# A nanobody against a HicA-family toxin

An asparagine sat in a loop at one end of our binding site, offering both its backbone and its side-chain amide for hydrogen bonds. It belonged to the target, an addiction module toxin of the HicA family from the Patescibacteria group. Every structure and outcome here was computed, and none came from an assay.

The target sequence, possibly one domain of the protein: MSKLPQIKASSLLKFFAKQGFVVSRQVGSHARLIHPDGRKITIAIHNKPIALGTFNSILKQAKMDRKTFLKLFKK

The starting nanobody: QVQLQESGGGLVQAGESLRLSCAASGGTSDVELFGWFRQAPGKEREFVASITGDGSRTYAMDFVKGRFTISRDNSKNTLYLQMNSLKPEDTAVYYCAALVISDAGRLVAIVDYWGQGTQVTVSS

Folding the sequences together gives this model.
């Protein structure tokens, strides 16, 4: 669990797009994604790995646990 | 650089079926996600269904689940939206879309490509 890989913003954006999240707008260096069920996440679009604390916050916003994320992200 | 062209719209009666097609060309190997959206008169454009660029996953909104199916042919150049059990509330312009996500610069580029739309009208 604590051994999550370094994840680029582009990879995380691609992942959430595949989960049905739609980009609703970009504000500065952040993209807002909205799932039709009402879940909303914000991802910084700087082309570098996302800090662990930020990554955990994004998963919380997406209501996704790490185990589920890791299983889906590798596919 | 991705070009999209929808076809297959028309006028049908409630309960009938219709298949929309989307011919895709250009840099289609770079597409992360293909999708269908729709816009009814006086309403915001809404997401309908999506399929990953490699065809491995699909997602559809609950309001069309079990009635609409998104698919791609084996050549990866054409998307379809099979619409069964059509209802008057499905009346809208339907758009094919492609999402490209690029990280070549300092910022991730998120680029949407859209077709011109095809009208679907469902009469009661």
């Amino acid at each position: 669990m604590s051994k999550l890989p370094q994840i680029k913003a582009s990879s995380l954006l691609k992942f959430f797009a595949k989960q049905g999240f739609v980009v609703s707008r970009q504000v500065g260096s952040h993209a807002r994604l909205i799932h039709p069920d009402g879940r909303k996440i914000t991802i910084a679009i700087h082309n570098k790995p996302i800090a662990l604390g930020t990554f955990n916050s994004i998963l919380k916003q997406a209501k996704m646990d790490r185990k589920t994320f890791l299983k889906l992200f590798k596919k | 650089q991705v070009q999209l062209q929808e076809s297959g719209g028309g006028l049908v009666q409630a309960g009938e079926s219709l298949r929309l097609s989307c011919a895709a060309s250009g840099g289609t190997s770079d597409v992360e996600l293909f999708g269908w959206f729709r816009q009814a008169p006086g309403k915001e454009r809404e997401f309908v269904a999506s399929i990953t660029g490699d065809g491995s996953r699909t997602y559809a909104m609950d309001f069309v689940k079990g009635r609409f199916t998104i698919s791609r042919d084996n050549s990866k150049n054409t998307l379809y939206l099979q619409m069964n059990s059509l209802k008057p509330e499905d009346t809208a312009v339907y758009y094919c879309a492609a999402l490209v996500i690029s990280d070549a610069g300092r910022l991730v580029a998120i680029v949407d490509y859209w077709g011109q739309g095809t009208q679907v009208t469902v009469s009661s």

Numbering runs sequentially along each chain and follows no antibody scheme. In the starting model, the nanobody's CDR3 lay between the target loop carrying that asparagine, Asn47, and a target helix including Ser10, Leu13 and Lys14. CDR1 and CDR2 met the helix farther along, while the framework covered target Val22 and Pro36. Swaps were always made in the nanobody, and each mutant was compared with the parent sequence, meaning the best design up to that point.

## The face against the helix

The binder with Arg57Glu/Ile101Val was predicted to underperform the parent sequence by a wide margin. Arg57 in CDR2 had only grazed target Gln19 and Leu72, whereas Ile101 in CDR3 had rested against Leu13 and Lys14. One swap reversed a charge and the other removed a carbon from a hydrophobic contact. The mutant could not be placed reliably, and either swap could have been responsible.

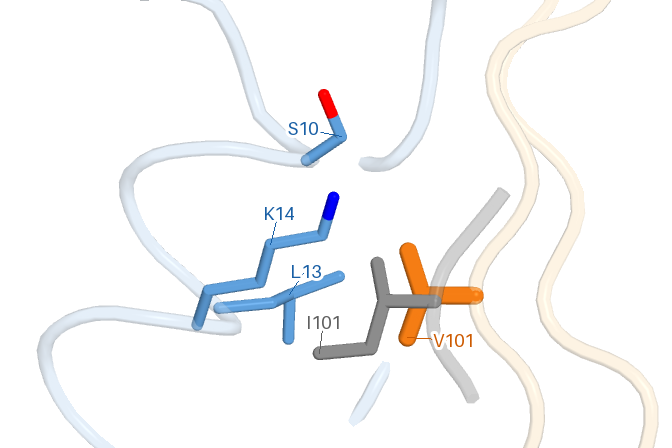
Ile101Val beside target Ser10, Leu13 and Lys14, with the old side chain gray, the new one orange and target residues blue. The close-ups each come from a single predicted structure, whose polar contacts are dashed; the description keeps to bonds found in a majority of the models.

Next to the parent sequence, Ile101Val/Leu107Val came out worse in the calculation. Leu107, also in CDR3, had lain against target Ile45 and His46. Shortening both side chains may have loosened the fit on the helix and the loop, but the mutant's position was uncertain and neither swap was tested alone.

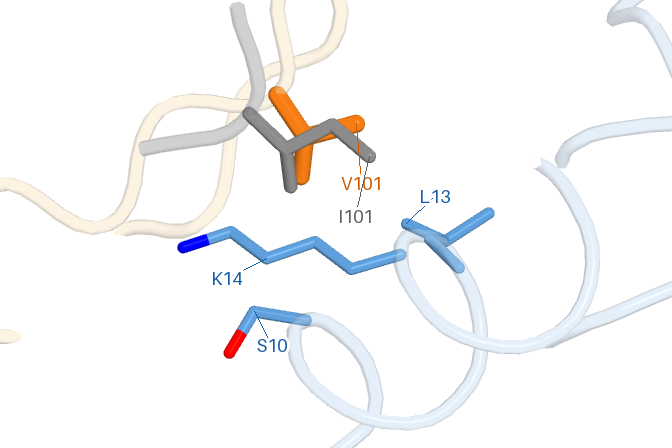
Ile101Val with target Ser10, Leu13 and Lys14.

The Thr52Met variant's predicted affinity decreased. In CDR2, threonine had touched target Lys18, and the longer methionine reached Ala17 as well. Binder Arg57 gained a hydrogen bond to the Lys18 backbone, and Ile110 reached target Ile45. However, binder Asp103 lost its backbone hydrogen bond to target Asn47, Arg106 traded its backbone-to-backbone bond there for a different one, and Leu107 left His46. Extra local contact apparently failed to repay the disturbance in CDR3.

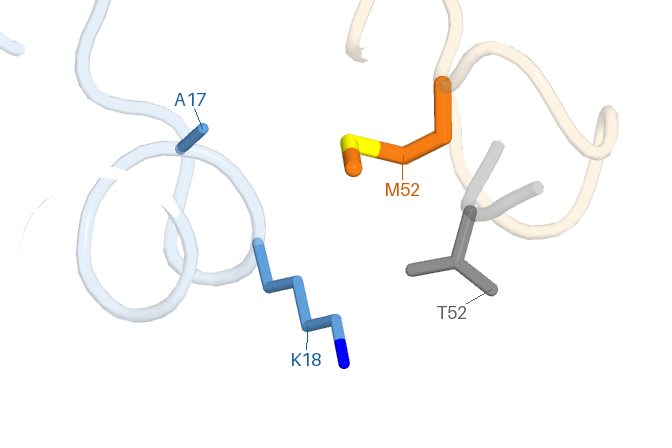
Thr52Met with target Ala17 and Lys18.

## CDR3 and the CDR2 tyrosine

Variant Asp103Ser showed a computed loss in affinity. This CDR3 aspartate had nestled against target Ser10 and hydrogen-bonded to it, while its backbone bonded to Asn47. Serine is shorter and neutral, so it plausibly suited this lysine-rich region less well, though no dependable model of the complex emerged.

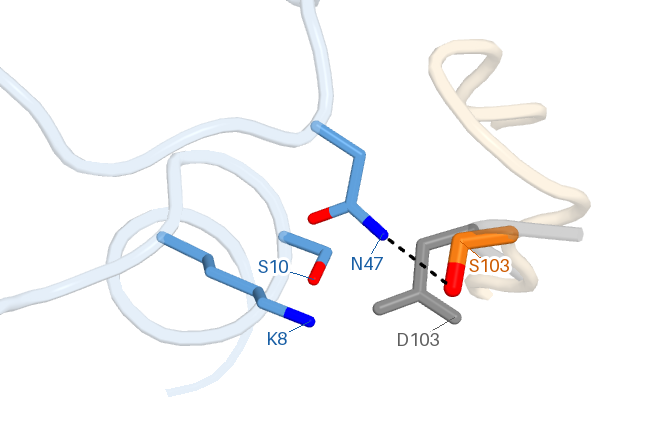
Asp103Ser with target Lys8, Ser10 and Asn47.

The binder with Leu107Met/Val108Asp was expected to fall far short of the parent sequence. Val108 had sat among target Ala9, Ser10, Leu13 and Ile45, with its backbone hydrogen-bonded to that of Ile45. Putting a charge in that largely nonpolar spot was probably costly. Still, methionine also altered the neighbouring contact with Ile45 and His46, and the docking was too uncertain to separate them.

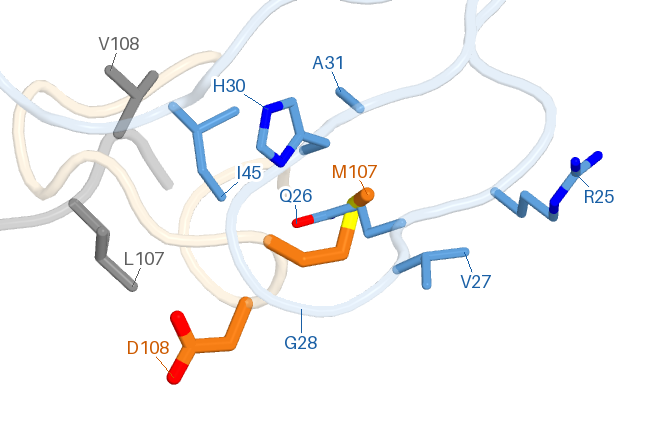
Leu107Met/Val108Asp laid onto the earlier design's pose, with target Arg25, Gln26, Val27, Gly28, His30, Ala31 and Ile45.

Against the parent sequence, Leu33Phe/Tyr59Lys was computed to be much worse. Leu33 in CDR1 had touched target Ala17, and Tyr59 in CDR2 had covered Gly20 and His35. The mutant had no convincing placement. Phenylalanine may have crowded the helix, or lysine may have been a poor substitute for a ring facing a basic protein.

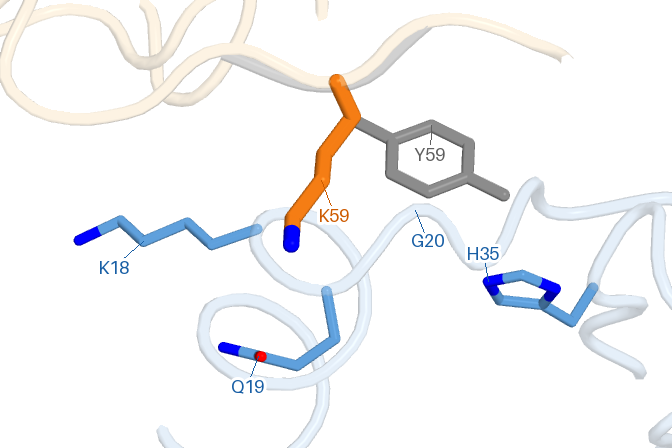
Tyr59Lys laid onto the earlier design's pose, with target Lys18, Gln19, Gly20 and His35.

Modelled affinity fell for the Tyr59Asn/Val108Pro variant. Asparagine removed the ring that had covered target Gly20 and His35. Proline, which has no backbone NH and restricts the chain, could have upset the pairing with target Ile45. With the binding geometry unresolved, both explanations stayed open.

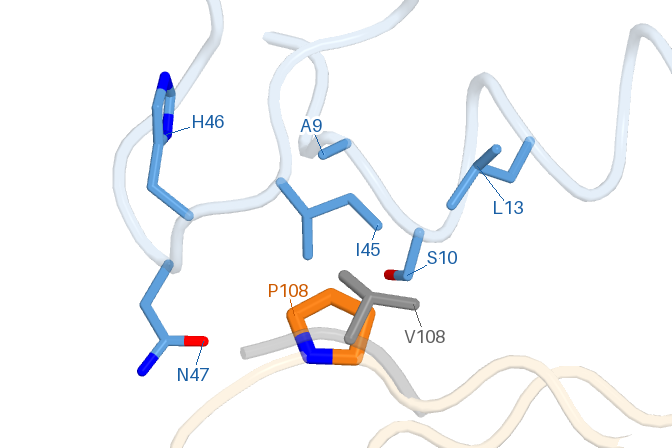
Val108Pro with target Ala9, Ser10, Leu13, Ile45, His46 and Asn47.

Variant Asp103Tyr brought a large predicted loss in affinity. A bulky, neutral ring replaced the small acid that had bonded to target Ser10, and the modelling did not settle on a complex.

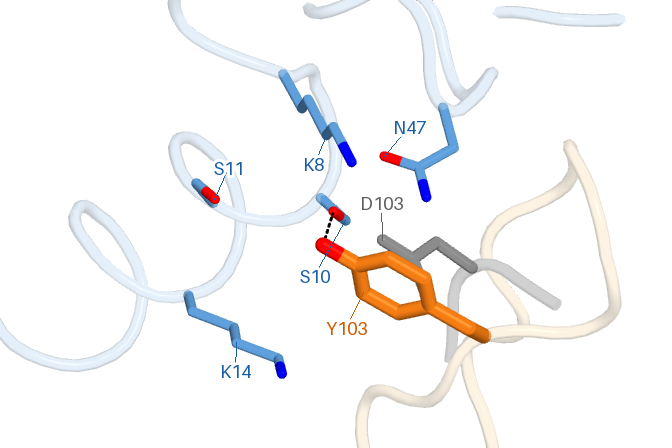
Asp103Tyr with target Lys8, Ser10, Ser11, Lys14 and Asn47.

The binder with Asp103His was predicted to trail the parent sequence badly, again without a trustworthy structure. Histidine can form hydrogen bonds, but it lacks the negative charge. Taken together, serine, tyrosine and histidine suggested that losing the acid beside target Ser10 hurt, and that adding a ring hurt more.

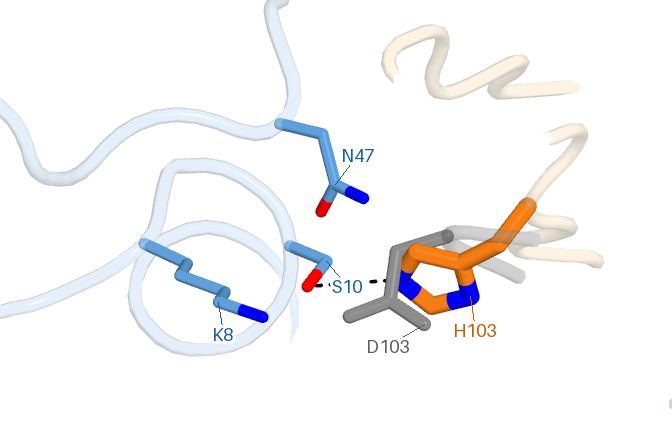
Asp103His with target Lys8, Ser10 and Asn47.

## The turn beside Asn47, and CDR1

Compared with the parent sequence, Arg106Pro was computed to be better. Arginine had met target Asn47 through a backbone-to-backbone hydrogen bond, and proline kept such a bond, presumably through its carbonyl. That unchanged contact did not explain the gain. Proline may have stiffened CDR3 in a useful shape, or it may have helped by removing a positive charge near a basic target. This mutant became the parent sequence.

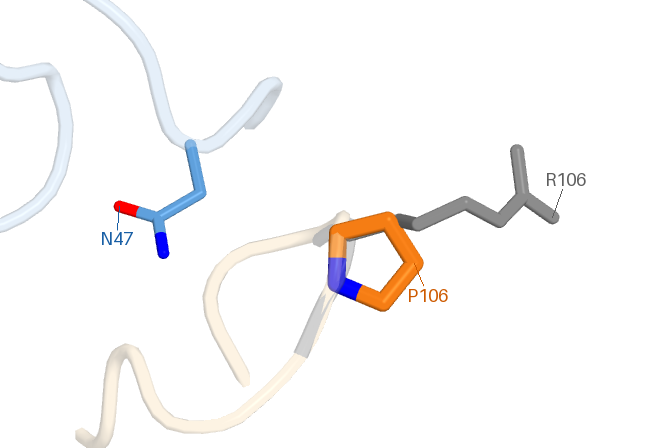
Arg106Pro with target Asn47.

The Leu33Arg/Gly105Ala variant's predicted affinity increased. Oddly, both positions gave up contact: Arg33 had no lasting partner where leucine had touched target Ala17, and Ala105 merely brushed Asn47 where glycine's backbone had bonded to it. Binder Ala104 took over from Asp103 in making a backbone hydrogen bond to Asn47, while Ile101 gained contact with target Ser10 and framework Phe37 with Val22. Alanine may have steadied the turn, but neither swap could be credited alone. Both were carried forward alongside Pro106.

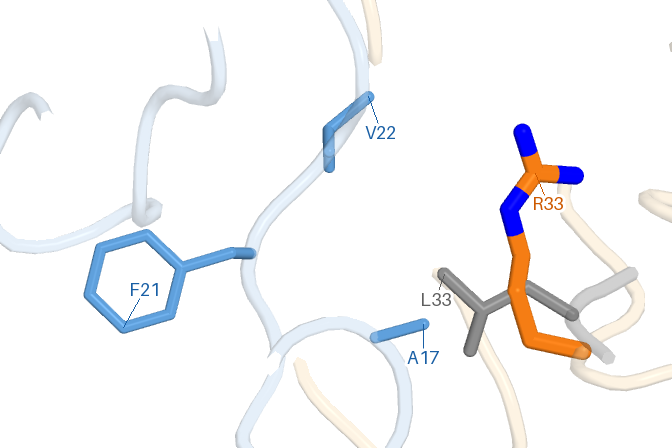
Leu33Arg with target Ala17, Phe21 and Val22.

## The far end of the helix

Variant Tyr59Glu registered a loss in predicted affinity. In the current parent sequence, Tyr59 lay across target Lys18, Gln19 and Gly20 and hydrogen-bonded to the backbones of Lys18 and Gln19. Glutamate kept only the Gly20 contact. CDR3 contacts shifted too, with Asp103 gaining a bond to target Asn47 and Ile110 leaving Ile45. A negative charge seemed no substitute for a broad ring tipped with a hydroxyl.

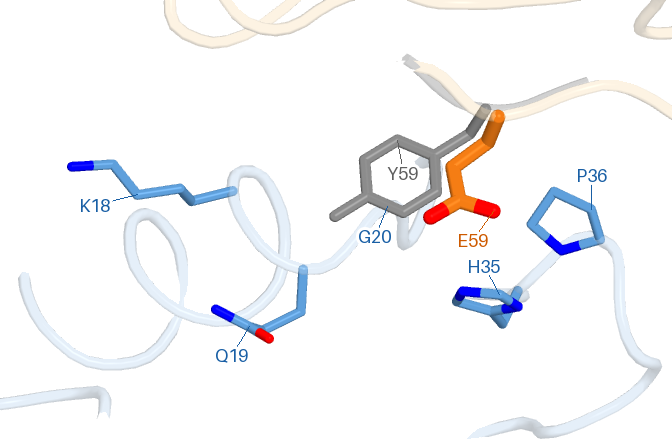
Tyr59Glu with target Lys18, Gln19, Gly20, His35 and Pro36.

The binder with Arg57Thr/Tyr59Gln was modelled as far weaker than the parent sequence. Glutamine likewise retained only target Gly20, and threonine lost arginine's glancing contact with Lys18 and Gln19. Binder Arg33 reached target Ala17, without rescuing the mutant. Losing the tyrosine probably mattered, although the share due to Thr57 was unknown.

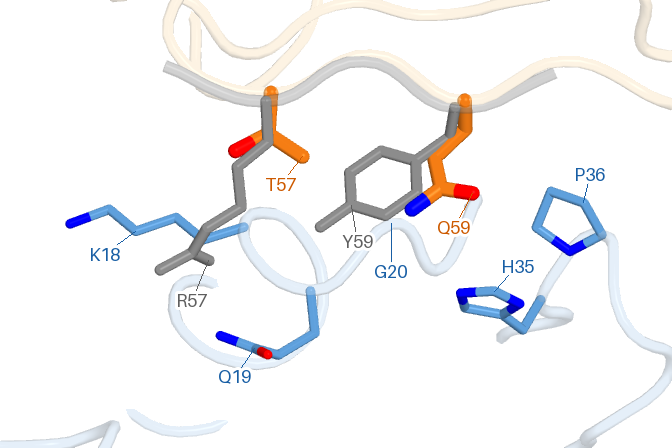
Arg57Thr/Tyr59Gln with target Lys18, Gln19, Gly20, His35 and Pro36.

Set against the parent sequence, Glu32Asp was predicted to be much worse. Glu32 in CDR1 had leaned on target Lys14. Aspartate kept the charge with one methylene fewer, so reach may have mattered, but no reliable structure was available to account for so large a drop.

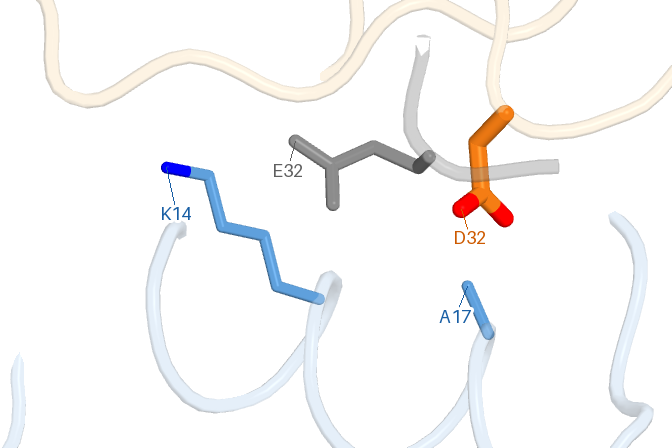
Glu32Asp with target Lys14 and Ala17.

## The tip of CDR3

The Ala104Leu variant's computed affinity dropped sharply. Ala104 had bonded to target Asn47 through its backbone, which leucine could in principle also do. The larger side chain may have crowded or reshaped the turn, though the mutant's placement remained doubtful.

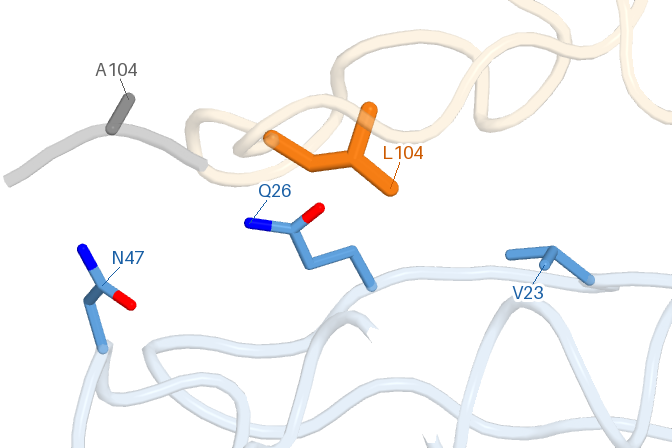
Ala104Leu laid onto the earlier design's pose, with target Val23, Gln26 and Asn47.

Variant Leu107Arg gave a steep loss in predicted affinity. Leucine had fitted against target Ser29, Ile45 and His46. A long, positively charged side chain probably suited that partly hydrophobic patch poorly, but here too the complex could not be modelled with confidence.

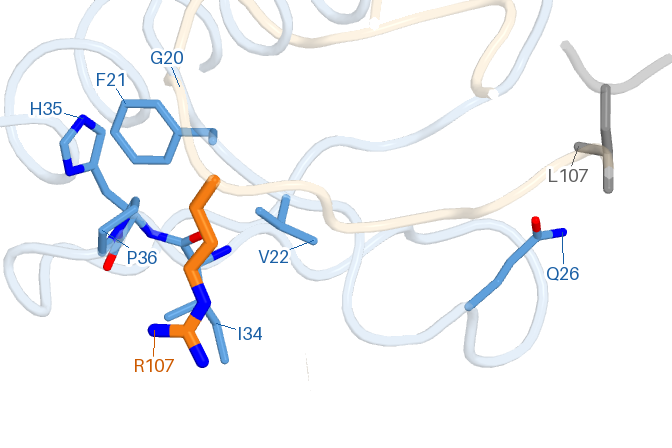
Leu107Arg laid onto the earlier design's pose, with target Gly20, Phe21, Val22, Gln26, Ile34, His35 and Pro36.

## The whole interface

The best design overall carried Leu33Arg/Gly105Ala/Arg106Pro. It was predicted to bind far better than the starting nanobody, with moderate confidence in the modelled interface.

Its sequence: QVQLQESGGGLVQAGESLRLSCAASGGTSDVERFGWFRQAPGKEREFVASITGDGSRTYAMDFVKGRFTISRDNSKNTLYLQMNSLKPEDTAVYYCAALVISDAAPLVAIVDYWGQGTQVTVSS

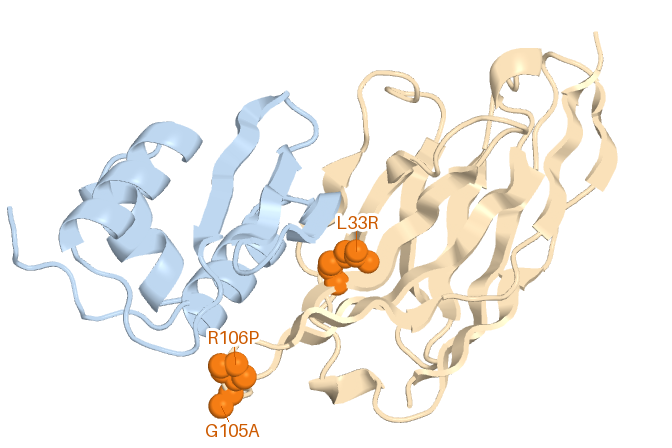
The whole final complex, with the target pale blue, the binder pale orange and side chains that differ from the start as orange spheres.

So what did this target want? The predictions favored a CDR3 whose backbone bonded to target Asn47 and Ile45, with alanine at binder position 104 and proline at 106. Ala105 and Arg33 were supported only as a pair. Hydrophobic Ile101, Leu107, Val108 and Ile110 covered the patch around target Leu13 and Ile45, although only Leu107 was swapped on its own. Framework Phe37, Phe47 and Met61 covered target Val22 and Pro36 and went untested.

Around that core, the predictions favored a short acid at binder position 103, which in the final model bonded to target Ser10 and formed a salt bridge with Lys8. They also favored the longer glutamate at 32 beside target Lys14, and tyrosine at 59 against Lys18 to Gly20. They argued against extra bulk at 52, 103 or 104, against giving up the tyrosine, and against putting charge into the hydrophobic stretch of CDR3.